The target is a colicin D immunity protein domain-containing protein from a Gammaproteobacteria bacterium, and the binder is a nanobody, a single antibody domain that grips its partner mainly through three loops, CDR1, CDR2 and CDR3. The chemical problem is one of mixed character. The target site is crowded with acids, among them Asp37, Glu38, Asp45, Asp46, Glu75, Glu79 and Asp83, yet between them lie greasy side chains such as Ile40, Phe44, Val78 and Ile81. A binder has to answer the negative charge without neglecting the hydrophobic ground. Both the structures and the outcomes described here were computed, by predicting each complex and scoring its interface; nothing was measured. Residues are numbered sequentially along each chain.

Target sequence: MITINLRESLIDLLRIIASVDEQLNYEKRVPIENVLDELICGWFDDLYNPNTTLFETAFNSQERRELDRFNYFFEKYVESIPDSPKLIDLQTSDEWKKIQSLANDTINKCGWDE

Starting nanobody sequence: QVQLVESGGGLVQPGGSLRLSCAASGFSIRYTRVGWFRQDPGKEREFVAALVGISGYTAYADSVKGRFTISRDNAKNTLYLQMNNPKPEDTAVYYCARGGSPGPLSSAEAYAYWGQGTQVTVSS

Computed backbone of the complex, before any changes:
Amino acid sequence: MITINLRESLIDLLRIIASVDEQLNYEKRVPIENVLDELICGWFDDLYNPNTTLFETAFNSQERRELDRFNYFFEKYVESIPDSPKLIDLQTSDEWKKIQSLANDTINKCGWDE
Amino acid sequence: QVQLVESGGGLVQPGGSLRLSCAASGFSIRYTRVGWFRQDPGKEREFVAALVGISGYTAYADSVKGRFTISRDNAKNTLYLQMNNPKPEDTAVYYCARGGSPGPLSSAEAYAYWGQGTQVTVSS
């Protein structure tokens, strides 16, 4: 039986977003056509559901404010990108680098750095 | 507020065609999993088709492959189900749904937001 921990899963996804190396390692584990879908839908459909009791139990108020800030910019970024982009094309863009930096900033502010 | 509103249901002849629409608000269909389910009275909701995120990946139930097509118009934030060559077995209430829980695309439990449904009746 596999138990999915919302807190650990969301923090792990942020670490993947924050790091080119982690994104490349992640790509090896998923079908190549779905890498960006896994990152984006993983965040919006599976993990970032802030109006749920589970989410409010998993993260304190300060953590939720930082995640809300990240989500605001991440959603804006996703709205702006072309259909069916490849991960490698994102990794060379200034806009994706800003999202990576914001993810890292969120990790640091919440004390989730290793 | 997340809302999903289905329309376009009605009576259709076997072998004809019908297009269902789902107007979404409060979220962008471009970055989510969205899909169509259907339900006969007294039965469980049955997966019909799903469309995923940025890539636009699509999945279909075996019973509708080659006859139904899921699509979207991102500018209108609207999901569609084109129903070609419908059969009497396709008679059901059709629901539009948005993801919100982990799970397979074909599992109703992976979807947290549902429309009110639109009736499709395929007559002989």

In the starting design, CDR1 supplied Arg30, which paired with target Asp83; Tyr31, which lay against target Phe44, Glu75 and Val78; Thr32, beside Asp45; and Arg33, which formed salt bridges with Asp45 and Asp46. In CDR2, Val52, Ile54 and Ser55 gathered around target Asp37, with Ile54 also reaching Ile40, Val78 and Ile81. In CDR3, Arg98 paired with Asp45 and Pro102 rested on Asp46.

The first variant carried Tyr57Leu/Arg98Asn. As a result of these replacements, affinity toward the target was predicted to be lost, by a plain margin, and the starting design stayed in place. Tyr57, in CDR2, had made only a slight contact with target Asp37, whereas Arg98 had held a salt bridge with Asp45. Neither new side chain was placed with confidence. Asparagine carries no charge, so the lost salt bridge probably mattered, though the pair was not separated.

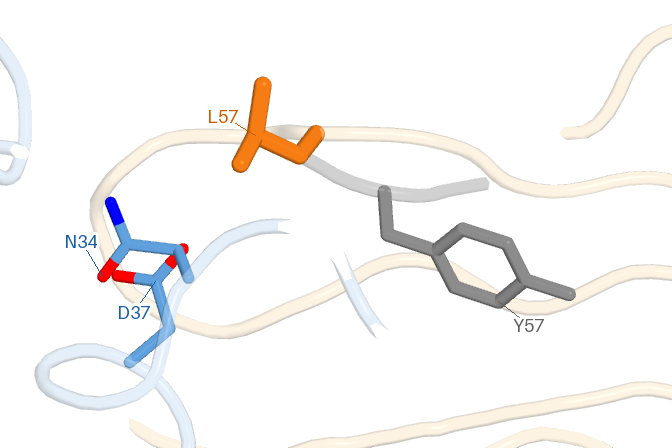
Tyr57Leu in CDR2, near target residues Asn34 and Asp37, with the old side chain in gray, the new one in orange and the target's residues in blue. Throughout, dashed lines are the polar contacts of just the one model drawn; the description keeps to bonds found in a majority of the models.

The next variant, Tyr31Trp/Ile54Lys, was also built on the starting design. Against the best design so far, it won on predicted affinity by a plain margin, and it became the new best. Trp31 kept the hydrogen bond to target Glu75 and spread over Ile40, Phe44, Val78 and Glu79 as well. Lys54 kept its backbone hydrogen bond to Asp37, and its side chain gained a salt bridge with Asp83 and hydrogen bonds to the backbone of Val78 and Ile81. Nearby, Arg30 now paired with Glu79. A larger aromatic surface and an added positive charge both plausibly suited this greasy, acidic ground, but the two arrived together.

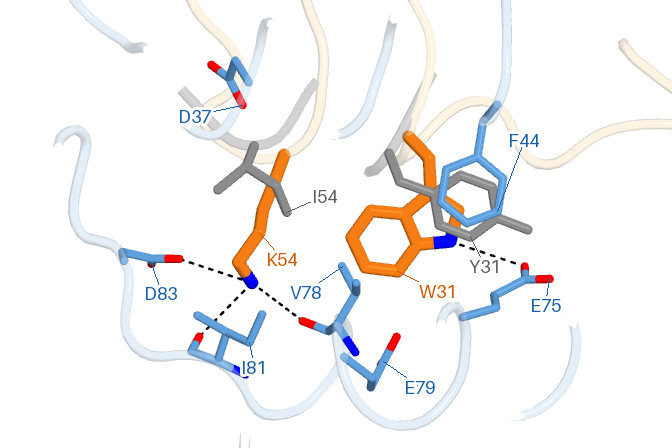
Tyr31Trp and Ile54Lys beside target residues Asp37, Phe44, Glu75, Val78, Glu79, Ile81 and Asp83.

Then came Ser28Lys/Arg33Tyr, both in CDR1. A note on this variant: predicted binding went down, and by a large margin, so it was not carried forward. Ser28 had only brushed target Glu75. Arg33 had done far more, with salt bridges to Asp45 and Asp46, contact with Cys41, and a hydrogen bond from its own backbone to Asp45. Neither replacement found a reliable position. Tyrosine is neutral and could not have replaced the salt bridges, which is the likelier source of the loss.

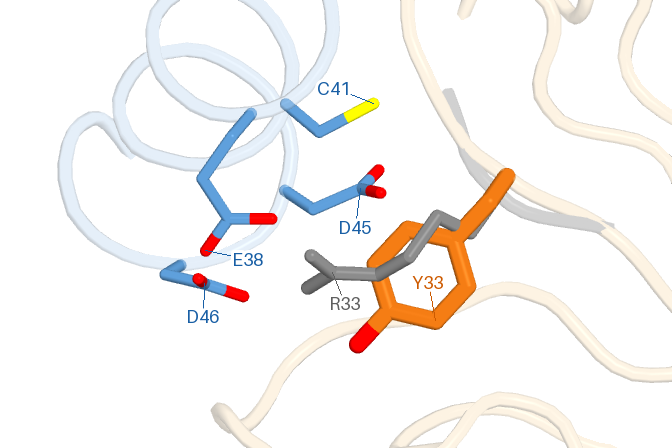
Arg33Tyr laid onto the earlier design's pose, near target residues Glu38, Cys41, Asp45 and Asp46.

CDR1 was altered again with Ser28Thr/Thr32Val. Basically, the pair pushed predicted binding nowhere, and the best design so far was kept. Thr28 gained a hydrogen bond to target Glu75, where serine had made only a glancing contact. Val32 stayed against Asp45, as the threonine had, and also reached Phe44. These modest additions did not register in the outcome, and the contacts do not say why.

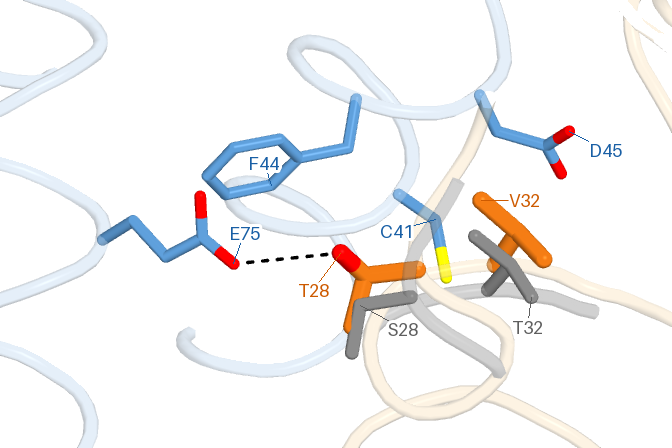
Ser28Thr and Thr32Val near target residues Cys41, Phe44, Asp45 and Glu75.

Attention moved to CDR3 with Arg98Phe/Gly99Leu. As a result, affinity toward the target was predicted to be lost heavily, and the variant was dropped. In the best design so far, the Arg98 side chain made both a salt bridge with target Asp45 and a hydrogen bond to that residue's backbone, while Gly99 lay close by with little contact. Neither new residue settled convincingly. Phenylalanine is bulky but uncharged, so it probably could not answer the acid.

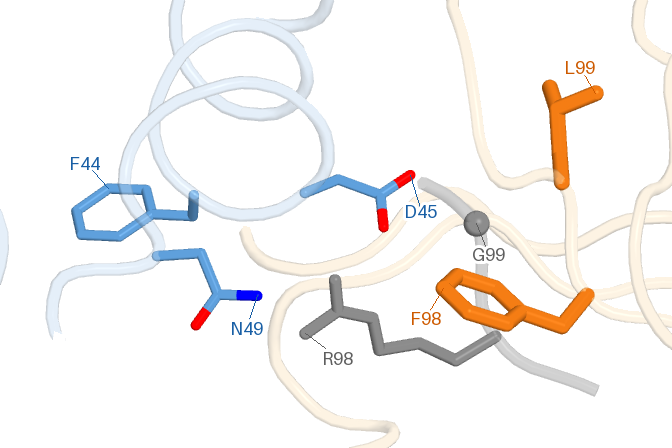
Arg98Phe and Gly99Leu near target residues Phe44, Asp45 and Asn49.

The same two positions changed again in Arg98Trp/Gly99Gln. Against the best design so far, this variant lost on predicted affinity by a large margin and was not kept. Arg98 again gave up its salt bridge and hydrogen bond at target Asp45, and the model offered no dependable placement for Trp98 or Gln99. Tryptophan is larger still than phenylalanine, but it too lacks a positive charge, which may be what this spot needed.

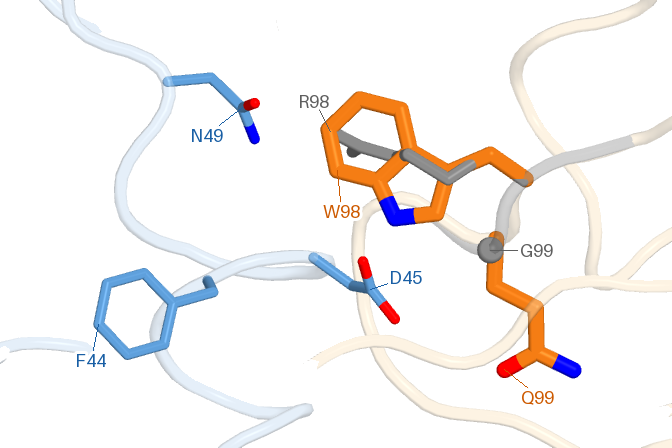
Arg98Trp and Gly99Gln laid onto the earlier design's pose, near target residues Phe44, Asp45 and Asn49.

Lys54Pro/Pro102Phe touched CDR2 and CDR3 at once. The note here is that predicted binding went down, plainly though not drastically, and the parent design was retained. Lys54 had held a salt bridge with target Asp83 and hydrogen bonds to the backbone of Val78 and Ile81; Pro102 had rested against Ile4. Both replacements were left without a trustworthy position. Proline has no charged group to offer Asp83, a likely part of the loss, but Phe102 could have contributed.

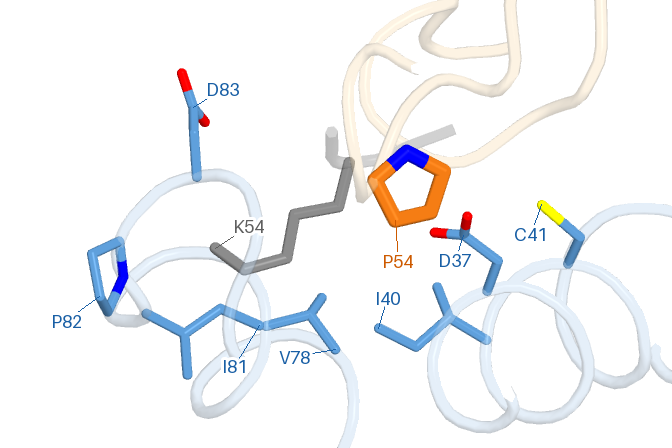
Lys54Pro near target residues Asp37, Ile40, Cys41, Val78, Ile81, Pro82 and Asp83.

Arg33 was replaced by tyrosine once more, this time in Arg33Tyr/Gly53Asp. Basically, the pair pushed predicted binding sharply downward, and the best design so far remained unchanged. Arg33 lost its pairings with target Asp45 and Asp46, as before. Gly53, in CDR2, had sat lightly against Asp37 and Cys41. An aspartate there would bring a negative charge near an acid, which may have added to the damage, though neither new residue was confidently posed.

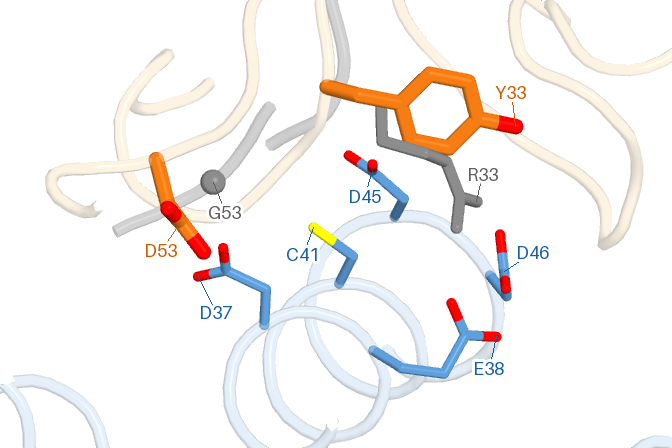
Arg33Tyr and Gly53Asp laid onto the earlier design's pose, near target residues Asp37, Glu38, Cys41, Asp45 and Asp46.

Next, Arg33Asn was joined to Gly99Tyr. As a result of these replacements, affinity toward the target was predicted to be lost by a wide margin, and the variant went no further. Asparagine is polar but neutral, so it could not have restored the salt bridges that Arg33 made with target Asp45 and Asp46. Tyr99 took the place of a glycine that had only grazed Asp45. Neither was located with confidence, and Tyr99 may share the blame.

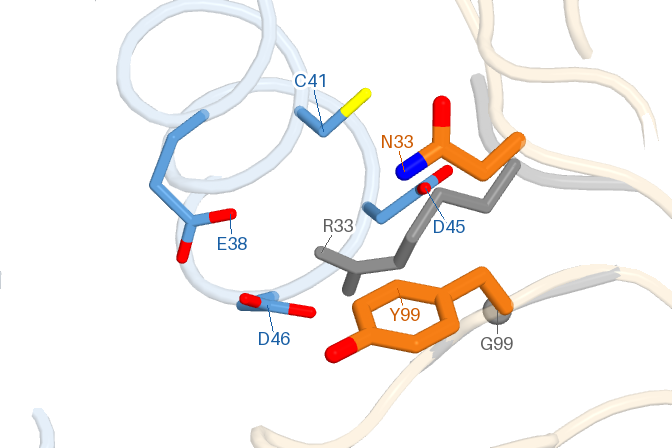
Arg33Asn and Gly99Tyr laid onto the earlier design's pose, near target residues Glu38, Cys41, Asp45 and Asp46.

A more conservative swap at the same arginine appeared in Ser28His/Arg33Lys. Against the best design so far, this variant lost heavily on predicted affinity and was set aside. Lysine keeps the positive charge, yet the contacts Arg33 had made with target Cys41, Asp45 and Asp46 were not confidently recovered. Charge alone was apparently not enough at position 33, unless His28, which replaced a serine near Glu75, caused the trouble.

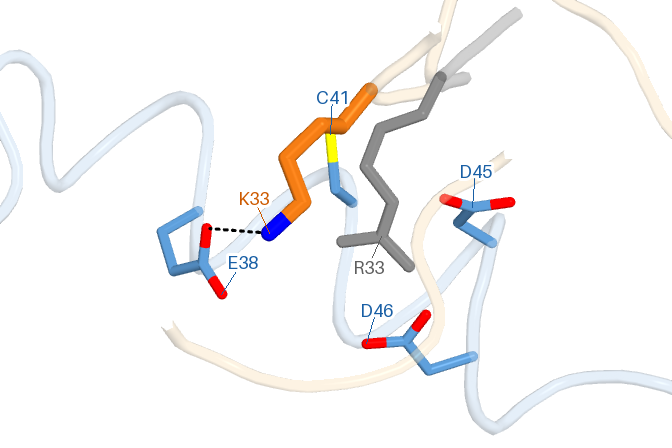
Arg33Lys near target residues Glu38, Cys41, Asp45 and Asp46.

The CDR3 variant Gly99Glu/Ser101Gly followed. A note on it: predicted binding went down by a large margin, and nothing was carried forward. Gly99 had lain beside target Asp45 with little contact, and Ser101 had made a hydrogen bond to Asp46 through its backbone. Neither replacement gave a firm pose. Glu99 would set a negative charge near a negative target residue, so repulsion is a fair suspicion, but Gly101 cannot be cleared.

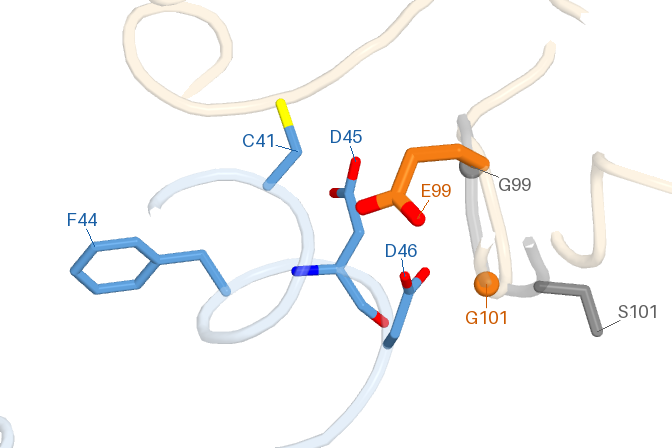
Gly99Glu and Ser101Gly laid onto the earlier design's pose, near target residues Cys41, Phe44, Asp45 and Asp46.

Arg33Leu/Ser101Phe combined a CDR1 change with one in CDR3. Basically, it pushed predicted binding far downward, and the best design so far stood. Leu33 could have offered bulk to target Cys41, but no charge to Asp45 or Asp46, and that missing charge probably counted. Phe101 replaced the serine whose backbone had bonded to Asp46. Both ended without a confident placement, so their shares cannot be divided.

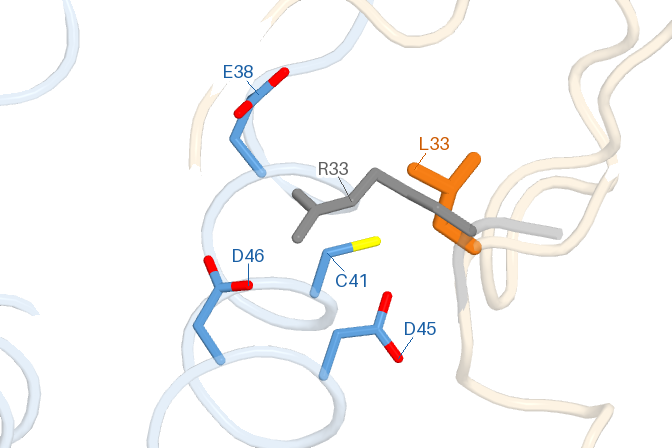
Arg33Leu near target residues Glu38, Cys41, Asp45 and Asp46.

CDR3 changed twice in Gly99Asn/Pro102Ile. As a result, affinity toward the target was predicted to be lost, again by a large margin, and the variant was not adopted. Gly99 had touched target Asp45 only slightly, and Pro102 had rested on Ile4. Neither Asn99 nor Ile102 was reliably positioned. Those small starting contacts do not explain so large a drop.

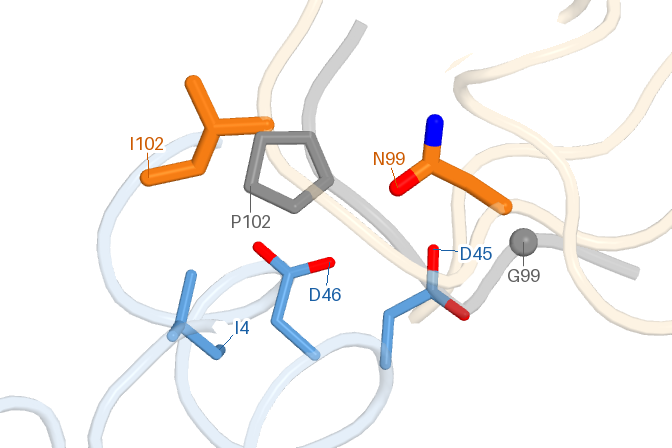
Gly99Asn and Pro102Ile near target residues Ile4, Asp45 and Asp46.

Thr32Val/Gly99Gln reunited two replacements already seen in other company. Against the best design so far, the variant won on predicted affinity by a large margin and became the new best. The direct contacts hardly moved: Val32 rested on target Asp45 as the threonine had, and Gln99 touched Asp45 as lightly as the glycine. Around them, the backbone of Gly100 gained a hydrogen bond to Asp45, and Pro102 shifted from Ile4 to Asp46. These changes seem small beside the gain, which the contacts do not fully explain. The result did show that Gln99 was tolerable beside Arg98, making Trp98 the stronger suspect in the earlier Arg98Trp/Gly99Gln loss.

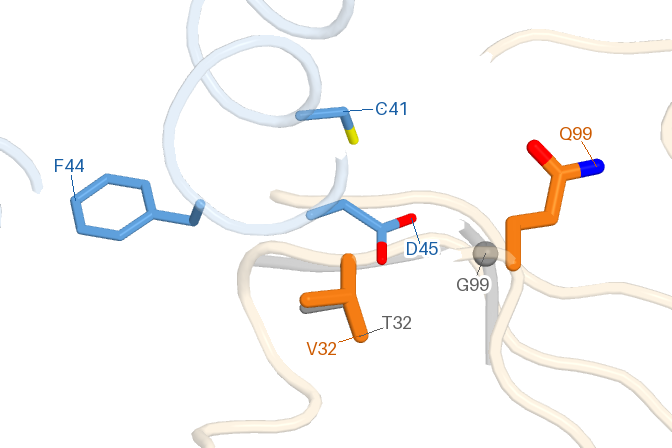
Thr32Val and Gly99Gln near target residues Cys41, Phe44 and Asp45.

On this new parent, Arg98Ile/Pro102Ser was tried. A note on the pair: predicted binding went down heavily, and the parent was kept. The Arg98 side chain had by now widened its role, with a salt bridge to target Asp45 and hydrogen bonds to Asn49 and to the backbone of Phe44 and Asp45. Isoleucine is nonpolar and could have made none of these. Ser102 replaced the proline on Asp46, and neither newcomer was confidently placed.

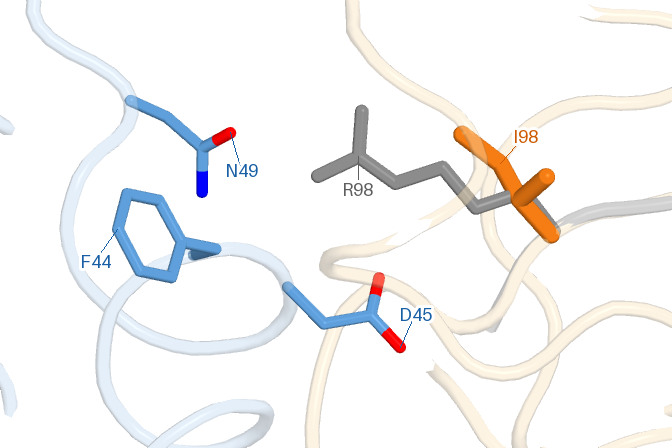
Arg98Ile laid onto the earlier design's pose, near target residues Phe44, Asp45 and Asn49.

Ser55Asp/Gly100Leu paired CDR2 with CDR3. Basically, the replacements pushed predicted binding far downward, and the best design so far was unchanged. Ser55 had hydrogen-bonded to target Asp37 through both its backbone and its side chain, and the backbone of Gly100 had bonded to Asp45. No solid pose emerged for either new residue. Asp55 would face Asp37 with like charge, a probable handicap, but Leu100 was changed at the same time.

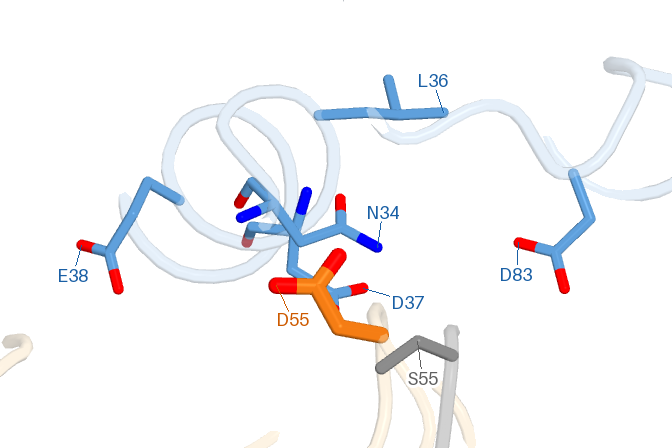
Ser55Asp laid onto the earlier design's pose, near target residues Asn34, Leu36, Asp37, Glu38 and Asp83.

Trp31Ile/Lys54Ile revisited the CDR1 and CDR2 positions altered early on. As a result of these replacements, affinity toward the target was predicted to be lost by a large margin, and they were not retained. Here the new residues were posed with confidence. Ile31 still met target Ile40, Phe44 and Val78, but lost Glu75 and Glu79. Ile54 kept its backbone bond to Asp37 and gained neighbors in Asp83, Ser84 and Pro85, but its side chain no longer bonded to the backbone of Ile81. Elsewhere, Arg30 gave up its salt bridge with Glu79, and Arg98 its hydrogen bond to the backbone of Asp45. Greasy contact alone seemingly did not make up for the lost polar and charged ones.

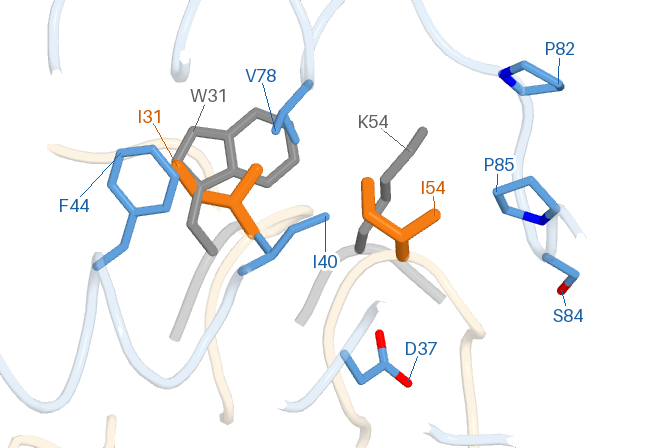
Trp31Ile and Lys54Ile near target residues Asp37, Ile40, Phe44, Val78, Pro82, Ser84 and Pro85.

Arg33His/Tyr113Gln was built on the same parent. Against the best design so far, it lost on predicted affinity by a large margin and was not taken up. Arg33 had been pairing with target Glu38, Asp45 and Asp46 together, while Tyr113, in CDR3, had barely met Asn49. Histidine is smaller than arginine and often neutral, so it was probably a poor stand-in, although neither new side chain was confidently posed.

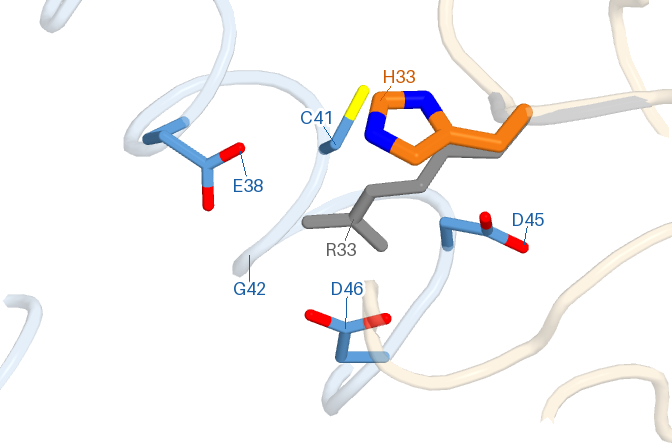
Arg33His laid onto the earlier design's pose, near target residues Glu38, Cys41, Gly42, Asp45 and Asp46.

The overall best was therefore the Thr32Val/Gly99Gln variant, which also carried Tyr31Trp and Ile54Lys. It was predicted to bind far better than the starting design, with moderate confidence in its modelled interface.

Final nanobody sequence: QVQLVESGGGLVQPGGSLRLSCAASGFSIRWVRVGWFRQDPGKEREFVAALVGKSGYTAYADSVKGRFTISRDNAKNTLYLQMNNPKPEDTAVYYCARQGSPGPLSSAEAYAYWGQGTQVTVSS

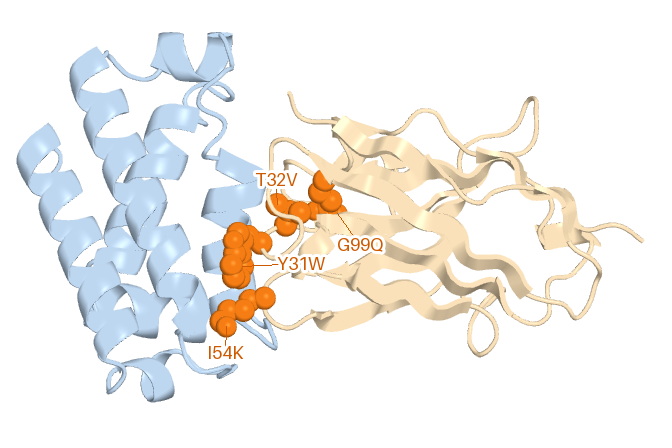
The whole final complex, with the target in pale blue, the nanobody in pale orange, and the side chains that differ from the start shown as orange spheres.

Taken together, the predictions favor a binder that meets this target's acids with well-placed positive charge and covers the greasy patch between them. Arginine at binder position 33 is the clearest preference: tyrosine, asparagine, lysine, leucine and histidine all fell far short there, though always alongside a second replacement. Arginine at position 98 comes next, since asparagine, phenylalanine, tryptophan and isoleucine all lost ground. Both arginines serve target Asp45, and Arg33 also serves Glu38 and Asp46.

At position 31, a broad aromatic that can also hydrogen-bond to target Glu75 is favored, with tryptophan ahead of tyrosine and isoleucine. At position 54, lysine is favored over isoleucine and proline. These two preferences are less certain individually, because positions 31 and 54 changed together both when binding rose and when it fell, and Lys54Pro came with Pro102Phe.

Around target Asp45 and Asp46, the predictions favor keeping Gly100, Ser101 and Pro102, though each was tested only in company. Position 99 accepted glutamine, while leucine, tyrosine, glutamate and asparagine appeared only in losing pairs. Valine at position 32 was at least harmless, and its share in the large gain remains open. Ser55 is worth keeping for its bonds to Asp37. What to avoid, on this evidence, is trading the key arginines for neutral side chains, or adding acids at positions 53, 55 or 99, where the target is already negative.